User: The target is the L,D-TPase catalytic domain-containing protein from Richelia.
Target sequence: MKADAHSQTIMSNKGKIPQVKPQPQPSKKLNIQVIGKQYRHQSFQKNSSHVIVDLSDRRAYVYQQKTVIASYPIGIGKKGWETPTGTFKIMHMQYNPAWKHPITGQVFPSGPRSPLGVRWIGFWTDGHSHIGFHGTPNNHVVGNPVSHGCLRMRNGDVASLYSKVHVGMRIEVIQ
Starting nanobody sequence: QVQLQESGGGLVQPGGSLRLSCAASGTIGYYNVLGWYRQAPGKERELVASIVGDRLRSYAESVEGRFTISRDNVKNTLYLQMNSLKPEDTAMYYCRDFDSDSWGQGTQVTVSS

Modelled complex:
């Protein structure tokens, strides 16, 4: 099992029927692609920095107003475990996260070899599972649809992203 | 270290066109973010266009539809095609490689009626 526990958190709900989340359904608008890529950017207050996660590109882009200022390859959720689409806000950021295995309780120390790598940037939860950007000890998975929903990044890239974002910043995830 | 050199600025009448070039020395990765900034007298430097690779292009609202950013990876050169120029486009124009935080010296564009 990959160490992406927050998207794959094995939730033991003793005595409860597990809640099945509806899988996202593609909208008819998402089936139309034209030469090149253009994203709709909505007006914001004077602080208009945001992140676009383009799952079809398998990349994250940082925008200042309408212009891209950073681009990172990402690993995304695999089929059946798709990274949720929609508009979210960063809820939690952690420098050098440690990871606790949800079954064995084993603590993997923080750092570049940690299952979460060197940074955590969370933007989605259903109360039990968490989805966000994080690093990885295994760069070869970056750019591939291999996770249970989280966005895996090279440690250098997630550190760079971490320096450009803040709690409350908007993240749009699109197909 | 990447070194950047702009060219192609000049004096042009309103409605005219110019093509700016930014020649790079050294290696620029395909996925680097490259961009054009401008700075008018007395104003802060502003990002007007940026590109990732040779296909994801983005523009500030003030230039969208009039300016086109492009890149030639063989010549290692970034371009800005500026059409329908207006007096408010008068500025010093700079190219930037965001990944190395490298800047050129700038090229002057003057749009004068």
The structures and the effects on binding are both computed, and none of it has been tested in the laboratory. The first candidate carries R57Y and S58G in CDR2 and D99N in CDR3. How does it compare with the starting design?

Reply: With R57Y, S58G and D99N together, predicted binding is stronger, so this candidate becomes the reference. Numbers simply count along each chain. The binder's Arg57 only grazes the target's Lys37, and its replacement, Tyr57, lightly touches Tyr63. Ser58 gives up more: its side chain hydrogen-bonds to the backbone of the target's Val68 and rests on Thr67, while Gly58 makes only slight contact with Lys66 and Thr67. Asn99 gains a faint touch on Ser71. Elsewhere, the binder's Tyr31 picks up a hydrogen bond to Ser71 through its backbone. Removing a positive charge near Lys37 may help, but the three mutations can't be separated here.

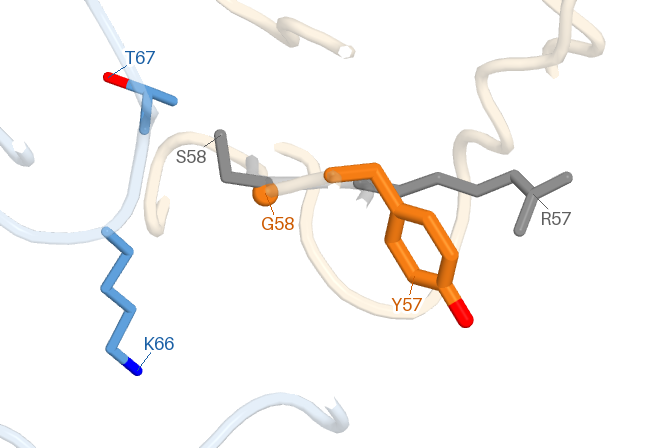
Close-up of R57Y and S58G, with the old side chains in gray, the new ones in orange and the target's Lys66 and Thr67 in blue. The close-ups each come from a single predicted structure, whose polar contacts are dashed; the text counts only contacts that most of the models share.

User: Now take that reference and add Y31A in CDR1, L56I in CDR2 and F98M in CDR3. What happens?

Reply: Y31A, L56I and F98M together are strongly disfavored by the calculation, and the reference stays. In it, the binder's Tyr31 lies against the target's Asp57 and Arg59, Leu56 sits among Tyr39, Tyr61, Tyr63 and Val68, and Phe98 covers Ile69. The model can't place the mutated binder with any confidence, so there are no new contacts to compare. Alanine is probably too small to replace tyrosine's broad contact at position 31, though the other two changes may share the blame.

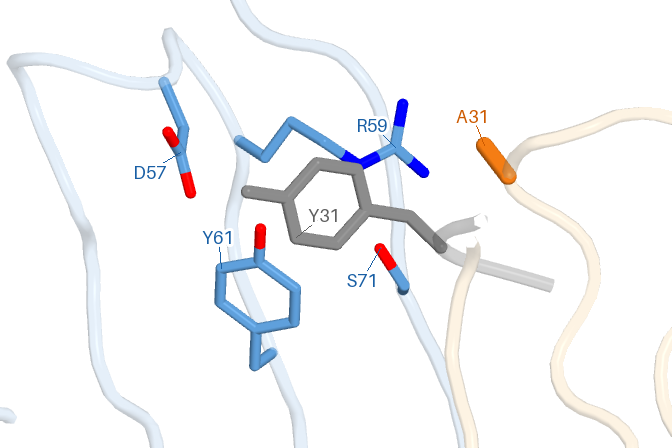
Close-up of Y31A, with the target's Asp57, Arg59, Tyr61 and Ser71.

User: What if position 31 gets a long, charged side chain instead? This candidate has Y31K, with I51V in CDR2 and F98Y in CDR3.

Reply: Y31K, I51V and F98Y leave predicted affinity far below the reference, which is kept. Again the modelled complex is too uncertain to show where the new side chains go. What they replace is clear: Tyr31 against Asp57 and Arg59, Ile51 lightly touching Val68, and Phe98 against Ile69. Lysine would bring a positive charge close to the target's Arg59, a likely source of repulsion, but this candidate doesn't isolate it.

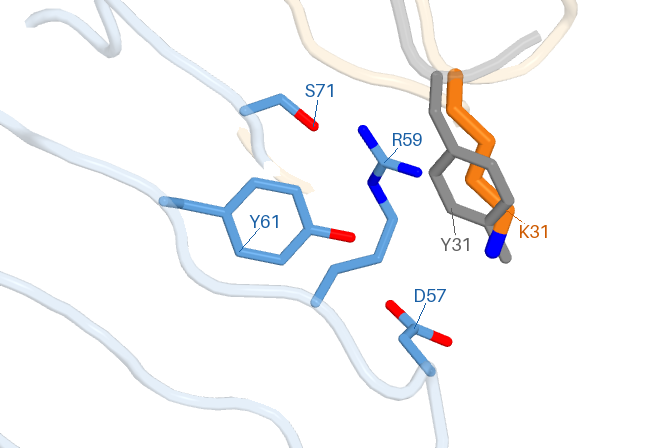
Close-up of Y31K laid onto the reference's pose, with the target's Asp57, Arg59, Tyr61 and Ser71.

User: Here is a single mutation, R55T, in CDR2. Does the reference need that arginine?

Reply: It seems to: R55T alone makes the modelled interaction much weaker, and the reference is unchanged. The binder's Arg55 lies along the target's Lys37 at this stage, whereas Thr55 comes with no dependable binding pose at all. Threonine is shorter and has no charge, yet losing contact with one lysine, itself positively charged, doesn't explain so large a fall. The contacts leave this result open.

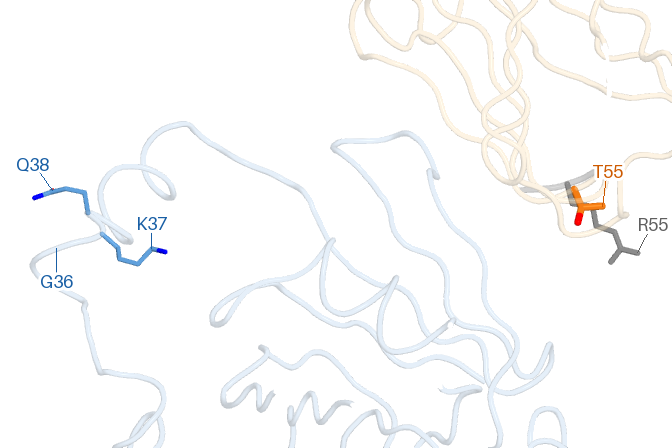
Close-up of R55T, with the target's Gly36, Lys37 and Gln38.

User: The next candidate changes two neighbors in CDR2, G58Q and Y59W. How does it rank?

Reply: G58Q and Y59W rank far lower than the reference, which carries on. Gly58 only brushes the target's Lys66 and Thr67, and Tyr59 pairs with Lys66 backbone to backbone. Once both are changed, the model no longer settles on a binding arrangement. Each new side chain is larger than the old one, so crowding beside that backbone pairing is a reasonable inference, with no way to tell which mutation matters more.

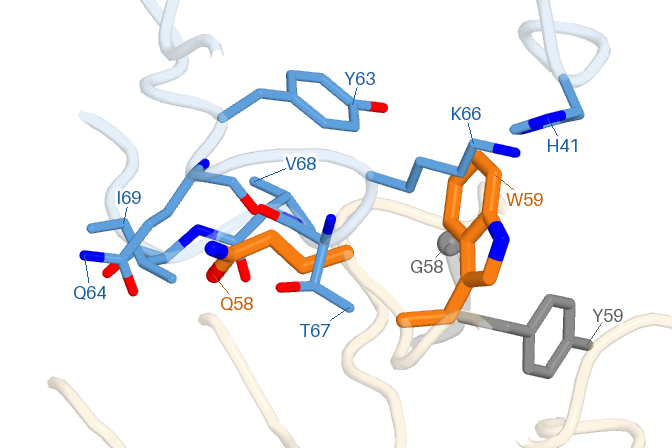
Close-up of G58Q and Y59W laid onto the reference's pose, with target residues including Tyr63, Lys66, Thr67 and Val68.

User: What about D54N, a single mutation in CDR2 that removes a negative charge from the binder?

Reply: D54N is favored by the calculation, and this candidate becomes the new reference. The binder's residue 54 has no steady contact with the target as either aspartate or asparagine. The visible change is in CDR3, where the side chain of Asn99 now hydrogen-bonds to the backbone of the target's Ser71. How a mutation at position 54 would lead to that is not clear from the contacts, so the gain is better noted than explained.

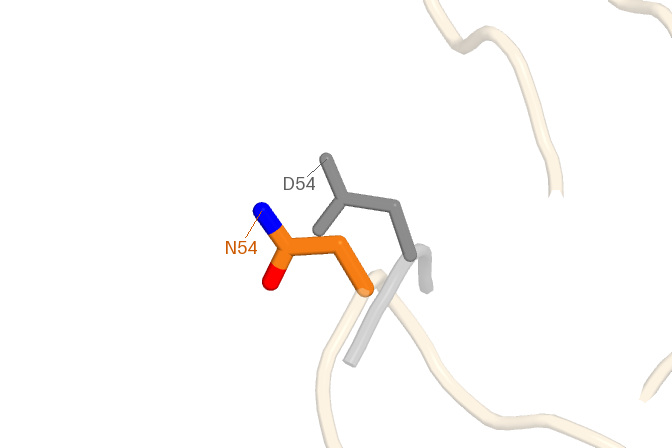
Close-up of D54N, where no target residue is close enough to be drawn.

User: Position 31 faces the target's Arg59. Does Y31E, which offers a negative charge there, do better on this new reference?

Reply: No, predicted binding is weaker with Y31E, though not drastically so, and the reference stands. Glu31 does form a salt bridge with Arg59 and still lies against it, but contact with Asp57 goes and the whole pose shifts. The binder's Arg55 ends up near Arg59, a like charge, while also hydrogen-bonding to Tyr61. Val52 trades Tyr61 for Ser71, and Asn99 loses its hydrogen bond to Ser71's backbone. The new salt bridge apparently doesn't repay those losses.

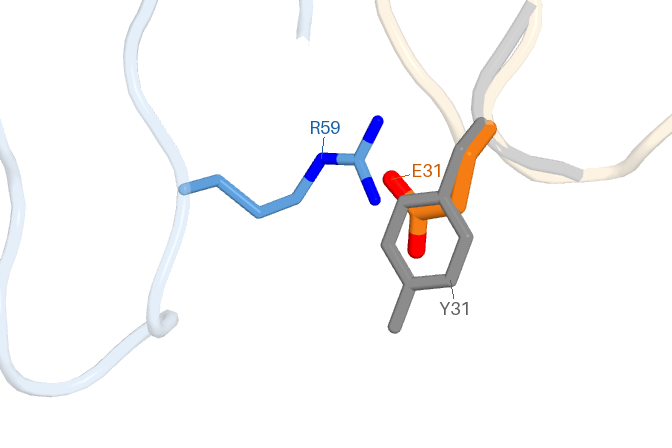
Close-up of Y31E, with the target's Arg59.

User: The next candidate pairs L56Y in CDR2 with D101N in CDR3. What do the predictions say?

Reply: L56Y with D101N ranks higher, and the pair is carried forward in a new reference. Leu56 rests on the target's Tyr61. Tyr56 keeps that contact, adds Ile52 and Asp54, and hydrogen-bonds to Asp54. Residue 101 has no steady contact before or after. There are costs: Tyr31 loses its contact with Asp57 and its backbone hydrogen bond to Ser71, and Val33 moves off Val68. Tyrosine can offer both a ring and a polar group, which plausibly suits this mixed surface, but the contribution of D101N is not isolated.

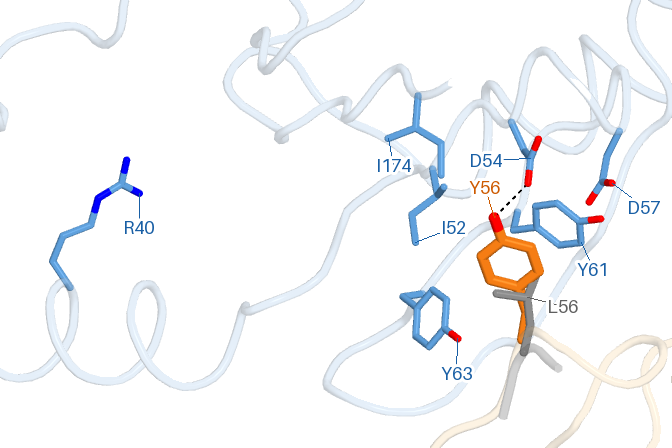
Close-up of L56Y, with target residues including Ile52, Asp54, Asp57 and Tyr61.

User: Now three positions change at once: Y31R in CDR1, with R55N and G58K in CDR2. Where does that leave binding?

Reply: Y31R, R55N and G58K send predicted affinity sharply down, so the reference remains. In it, Tyr31 lies on the target's Arg59, Arg55 forms a salt bridge with the target's Asp54, and Gly58 skims Lys66 and Thr67. The mutant has no trustworthy pose to set beside this. Arginine at 31 and lysine at 58 would each put a positive charge near one of the target's own, so repulsion is a fair guess. The loss of Arg55 could matter as much.

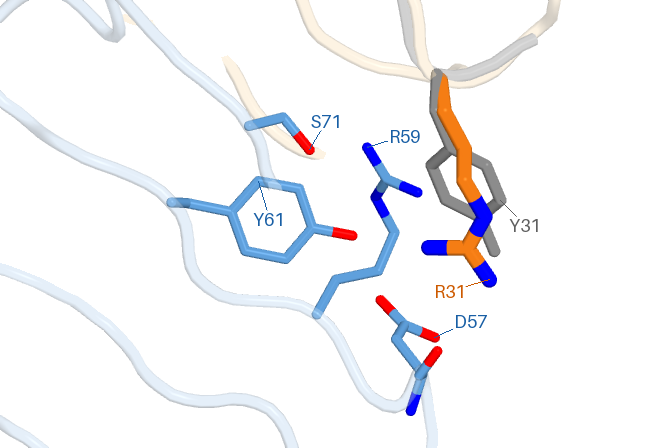
Close-up of Y31R laid onto the reference's pose, with the target's Asp57, Arg59, Tyr61 and Ser71.

User: What follows from S50G and I51M in CDR2 together with F98M in CDR3?

Reply: With S50G, I51M and F98M, the modelled interaction gets weaker, and the candidate is dropped. Here the pose can be read. Ser50's side chain hydrogen-bonds to the backbone of the target's Val68, and Gly50, having no side chain to do so, only lightly meets Thr67 and Val68. Met51 touches Val68 as slightly as Ile51 does, and Met98 still covers Ile69. The lost hydrogen bond is the clearest difference, though not proof of the cause.

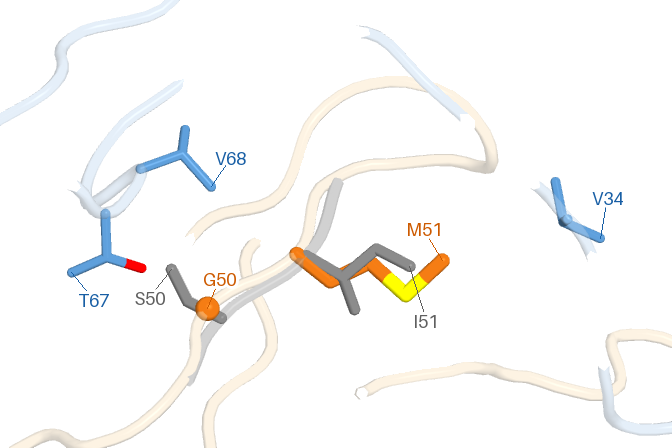
Close-up of S50G and I51M, with the target's Val34, Thr67 and Val68.

User: Would Y31F, which keeps the ring, work alongside Y56V and Y59R in CDR2?

Reply: The combination of Y31F, Y56V and Y59R is heavily disfavored by the calculation, leaving the reference in place. The model offers no convincing pose. At stake are Tyr31 on the target's Arg59, Tyr56 with its hydrogen bond to Asp54 and contacts with Ile52 and Tyr61, and Tyr59's backbone pairing with Lys66. Valine's side chain can't form a hydrogen bond to Asp54, which may be part of the answer. Whether phenylalanine alone would be tolerated at 31 remains unknown.

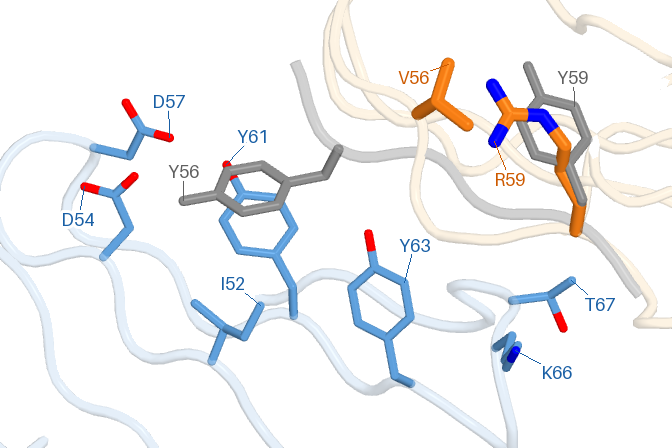
Close-up of Y56V and Y59R laid onto the reference's pose, with target residues including Ile52, Asp54, Tyr61 and Lys66.

User: I51M appeared earlier in a group. What does it do alone?

Reply: On its own, I51M leaves predicted affinity about the same, and the reference is not replaced. Isoleucine and methionine are both hydrophobic, and each makes the same slight contact with the target's Val68. This suggests that the earlier loss with S50G and F98M came mainly from one or both of those mutations.

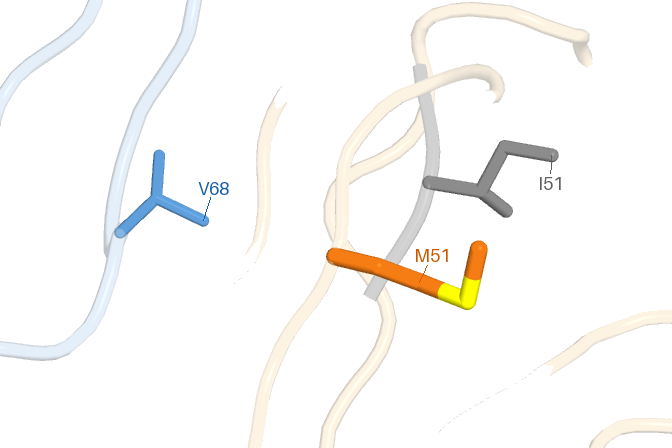
Close-up of I51M, with the target's Val68.

User: And G58Y, also alone? Could a ring gain contacts where glycine makes so few?

Reply: G58Y ranks far lower, and the reference keeps its glycine. Gly58 barely meets the target's Lys66 and Thr67, which can look like unused space, yet with tyrosine the model finds no reliable way to dock the binder. The likely reading is that there is little room here for a large side chain. Because nothing else changes, the drop belongs to this mutation.

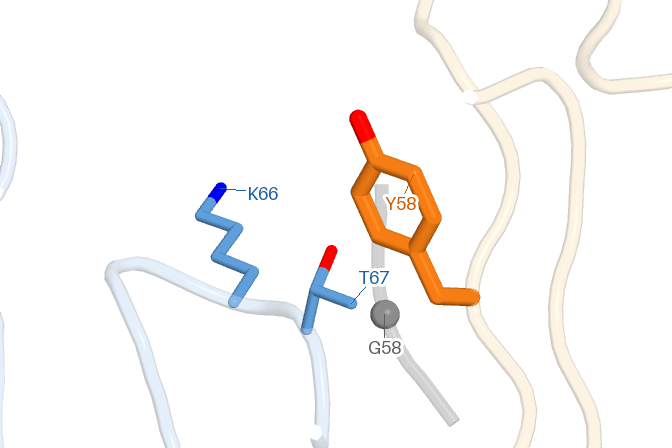
Close-up of G58Y, with the target's Lys66 and Thr67.

User: What about R55K, which keeps the charge, with Y56S in CDR2 and F98V in CDR3?

Reply: Predicted binding is much weaker with R55K, Y56S and F98V, and the reference holds. Lys55 swaps the salt bridge with the target's Asp54 for one with Asp57. Ser56 stays on Tyr61 and hydrogen-bonds to Tyr63, but loses Ile52 and Asp54. Val98 hardly reaches Ile69, which Phe98 covers well, and the hydrogen bond between Tyr57's backbone and Tyr63 disappears. Smaller side chains at 56 and 98 probably leave less contact, though the shares can't be divided.

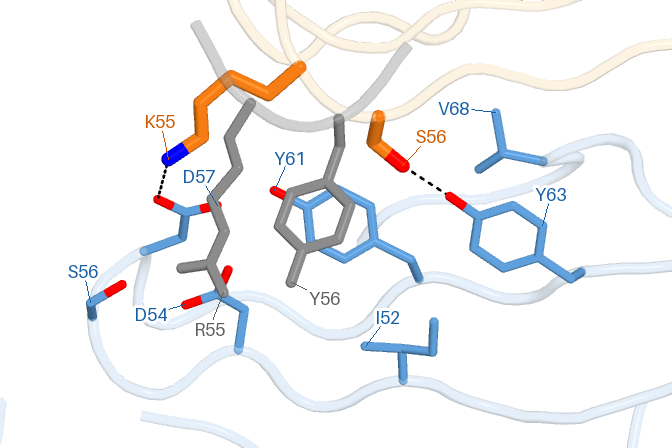
Close-up of R55K and Y56S, with target residues including Asp54, Asp57, Tyr61 and Tyr63.

User: Finally, Y56L and G58S put the starting residues back at two CDR2 positions. Does the reference tolerate that?

Reply: Y56L and G58S together make predicted affinity fall steeply, so the reference is retained. Some contacts improve: Leu56 reaches Lys37, Tyr39, Tyr61 and Val68, and Ser58 recovers its place on Thr67 and its side-chain hydrogen bond to Val68's backbone. But the pose shifts, and the salt bridge from Arg55 to Asp54 is lost, as are the backbone hydrogen bonds of Tyr57 to Tyr63 and Tyr59 to Lys66. Those polar losses plausibly outweigh the gains.

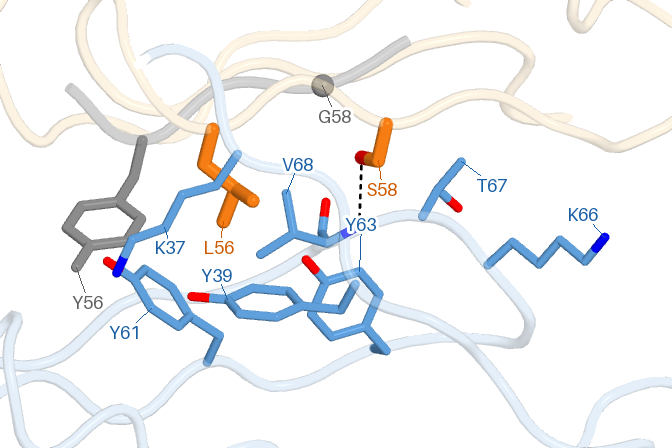
Close-up of Y56L and G58S, with target residues including Lys37, Tyr61, Thr67 and Val68.

User: Which design ends up best?

Reply: It is the reference formed by L56Y and D101N, which also carries R57Y, S58G, D99N and D54N. It ranks far above the starting design, and its modelled interface is confident.
Final nanobody sequence: QVQLQESGGGLVQPGGSLRLSCAASGTIGYYNVLGWYRQAPGKERELVASIVGNRYYGYAESVEGRFTISRDNVKNTLYLQMNSLKPEDTAMYYCRDFNSNSWGQGTQVTVSS

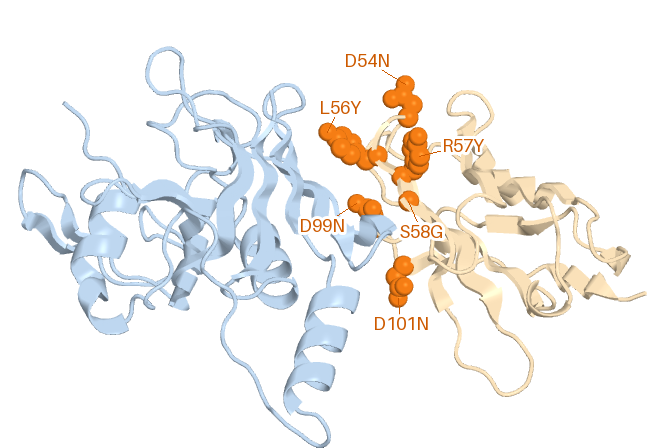
The whole final complex, with the target in pale blue, the binder in pale orange and the side chains that differ from the start as orange spheres.

User: So what does this target want from a binder?

Reply: The predictions favor a CDR2 that lies along the target's strands and joins polar to hydrophobic contacts. Position 55 wants arginine, here paired with the target's Asp54: threonine alone is far worse, and candidates with asparagine or lysine also fail. Position 56 suits tyrosine, which meets Ile52, Asp54 and Tyr61, though its gain arrived with D101N. Position 58 should stay glycine. Tyrosine there is clearly harmful, and glutamine, lysine and serine all appear in losing combinations. Ser50 is worth keeping for its hydrogen bond to Val68's backbone, and Tyr59 for the stretch that pairs with Lys66, although neither was tested alone.

In CDR1, Tyr31 belongs against Arg59. Glutamate is worse even with a salt bridge, and alanine, lysine, arginine and phenylalanine all sit in candidates that fall far behind. In CDR3, an aromatic phenylalanine at 98 covers Ile69, and every candidate that replaces it ranks lower, always with other changes present. Val33, Leu47 and Val52 add hydrophobic contact, and Glu64 a salt bridge with Lys66, but none of these four was varied.

Position 51 is more forgiving, accepting isoleucine or methionine. Asparagine at 54 helps without touching the target, a reminder that contacts don't explain everything. What to avoid is bulk at 58, loss of arginine at 55, and trading Tyr31 for a charge, even one that finds a partner.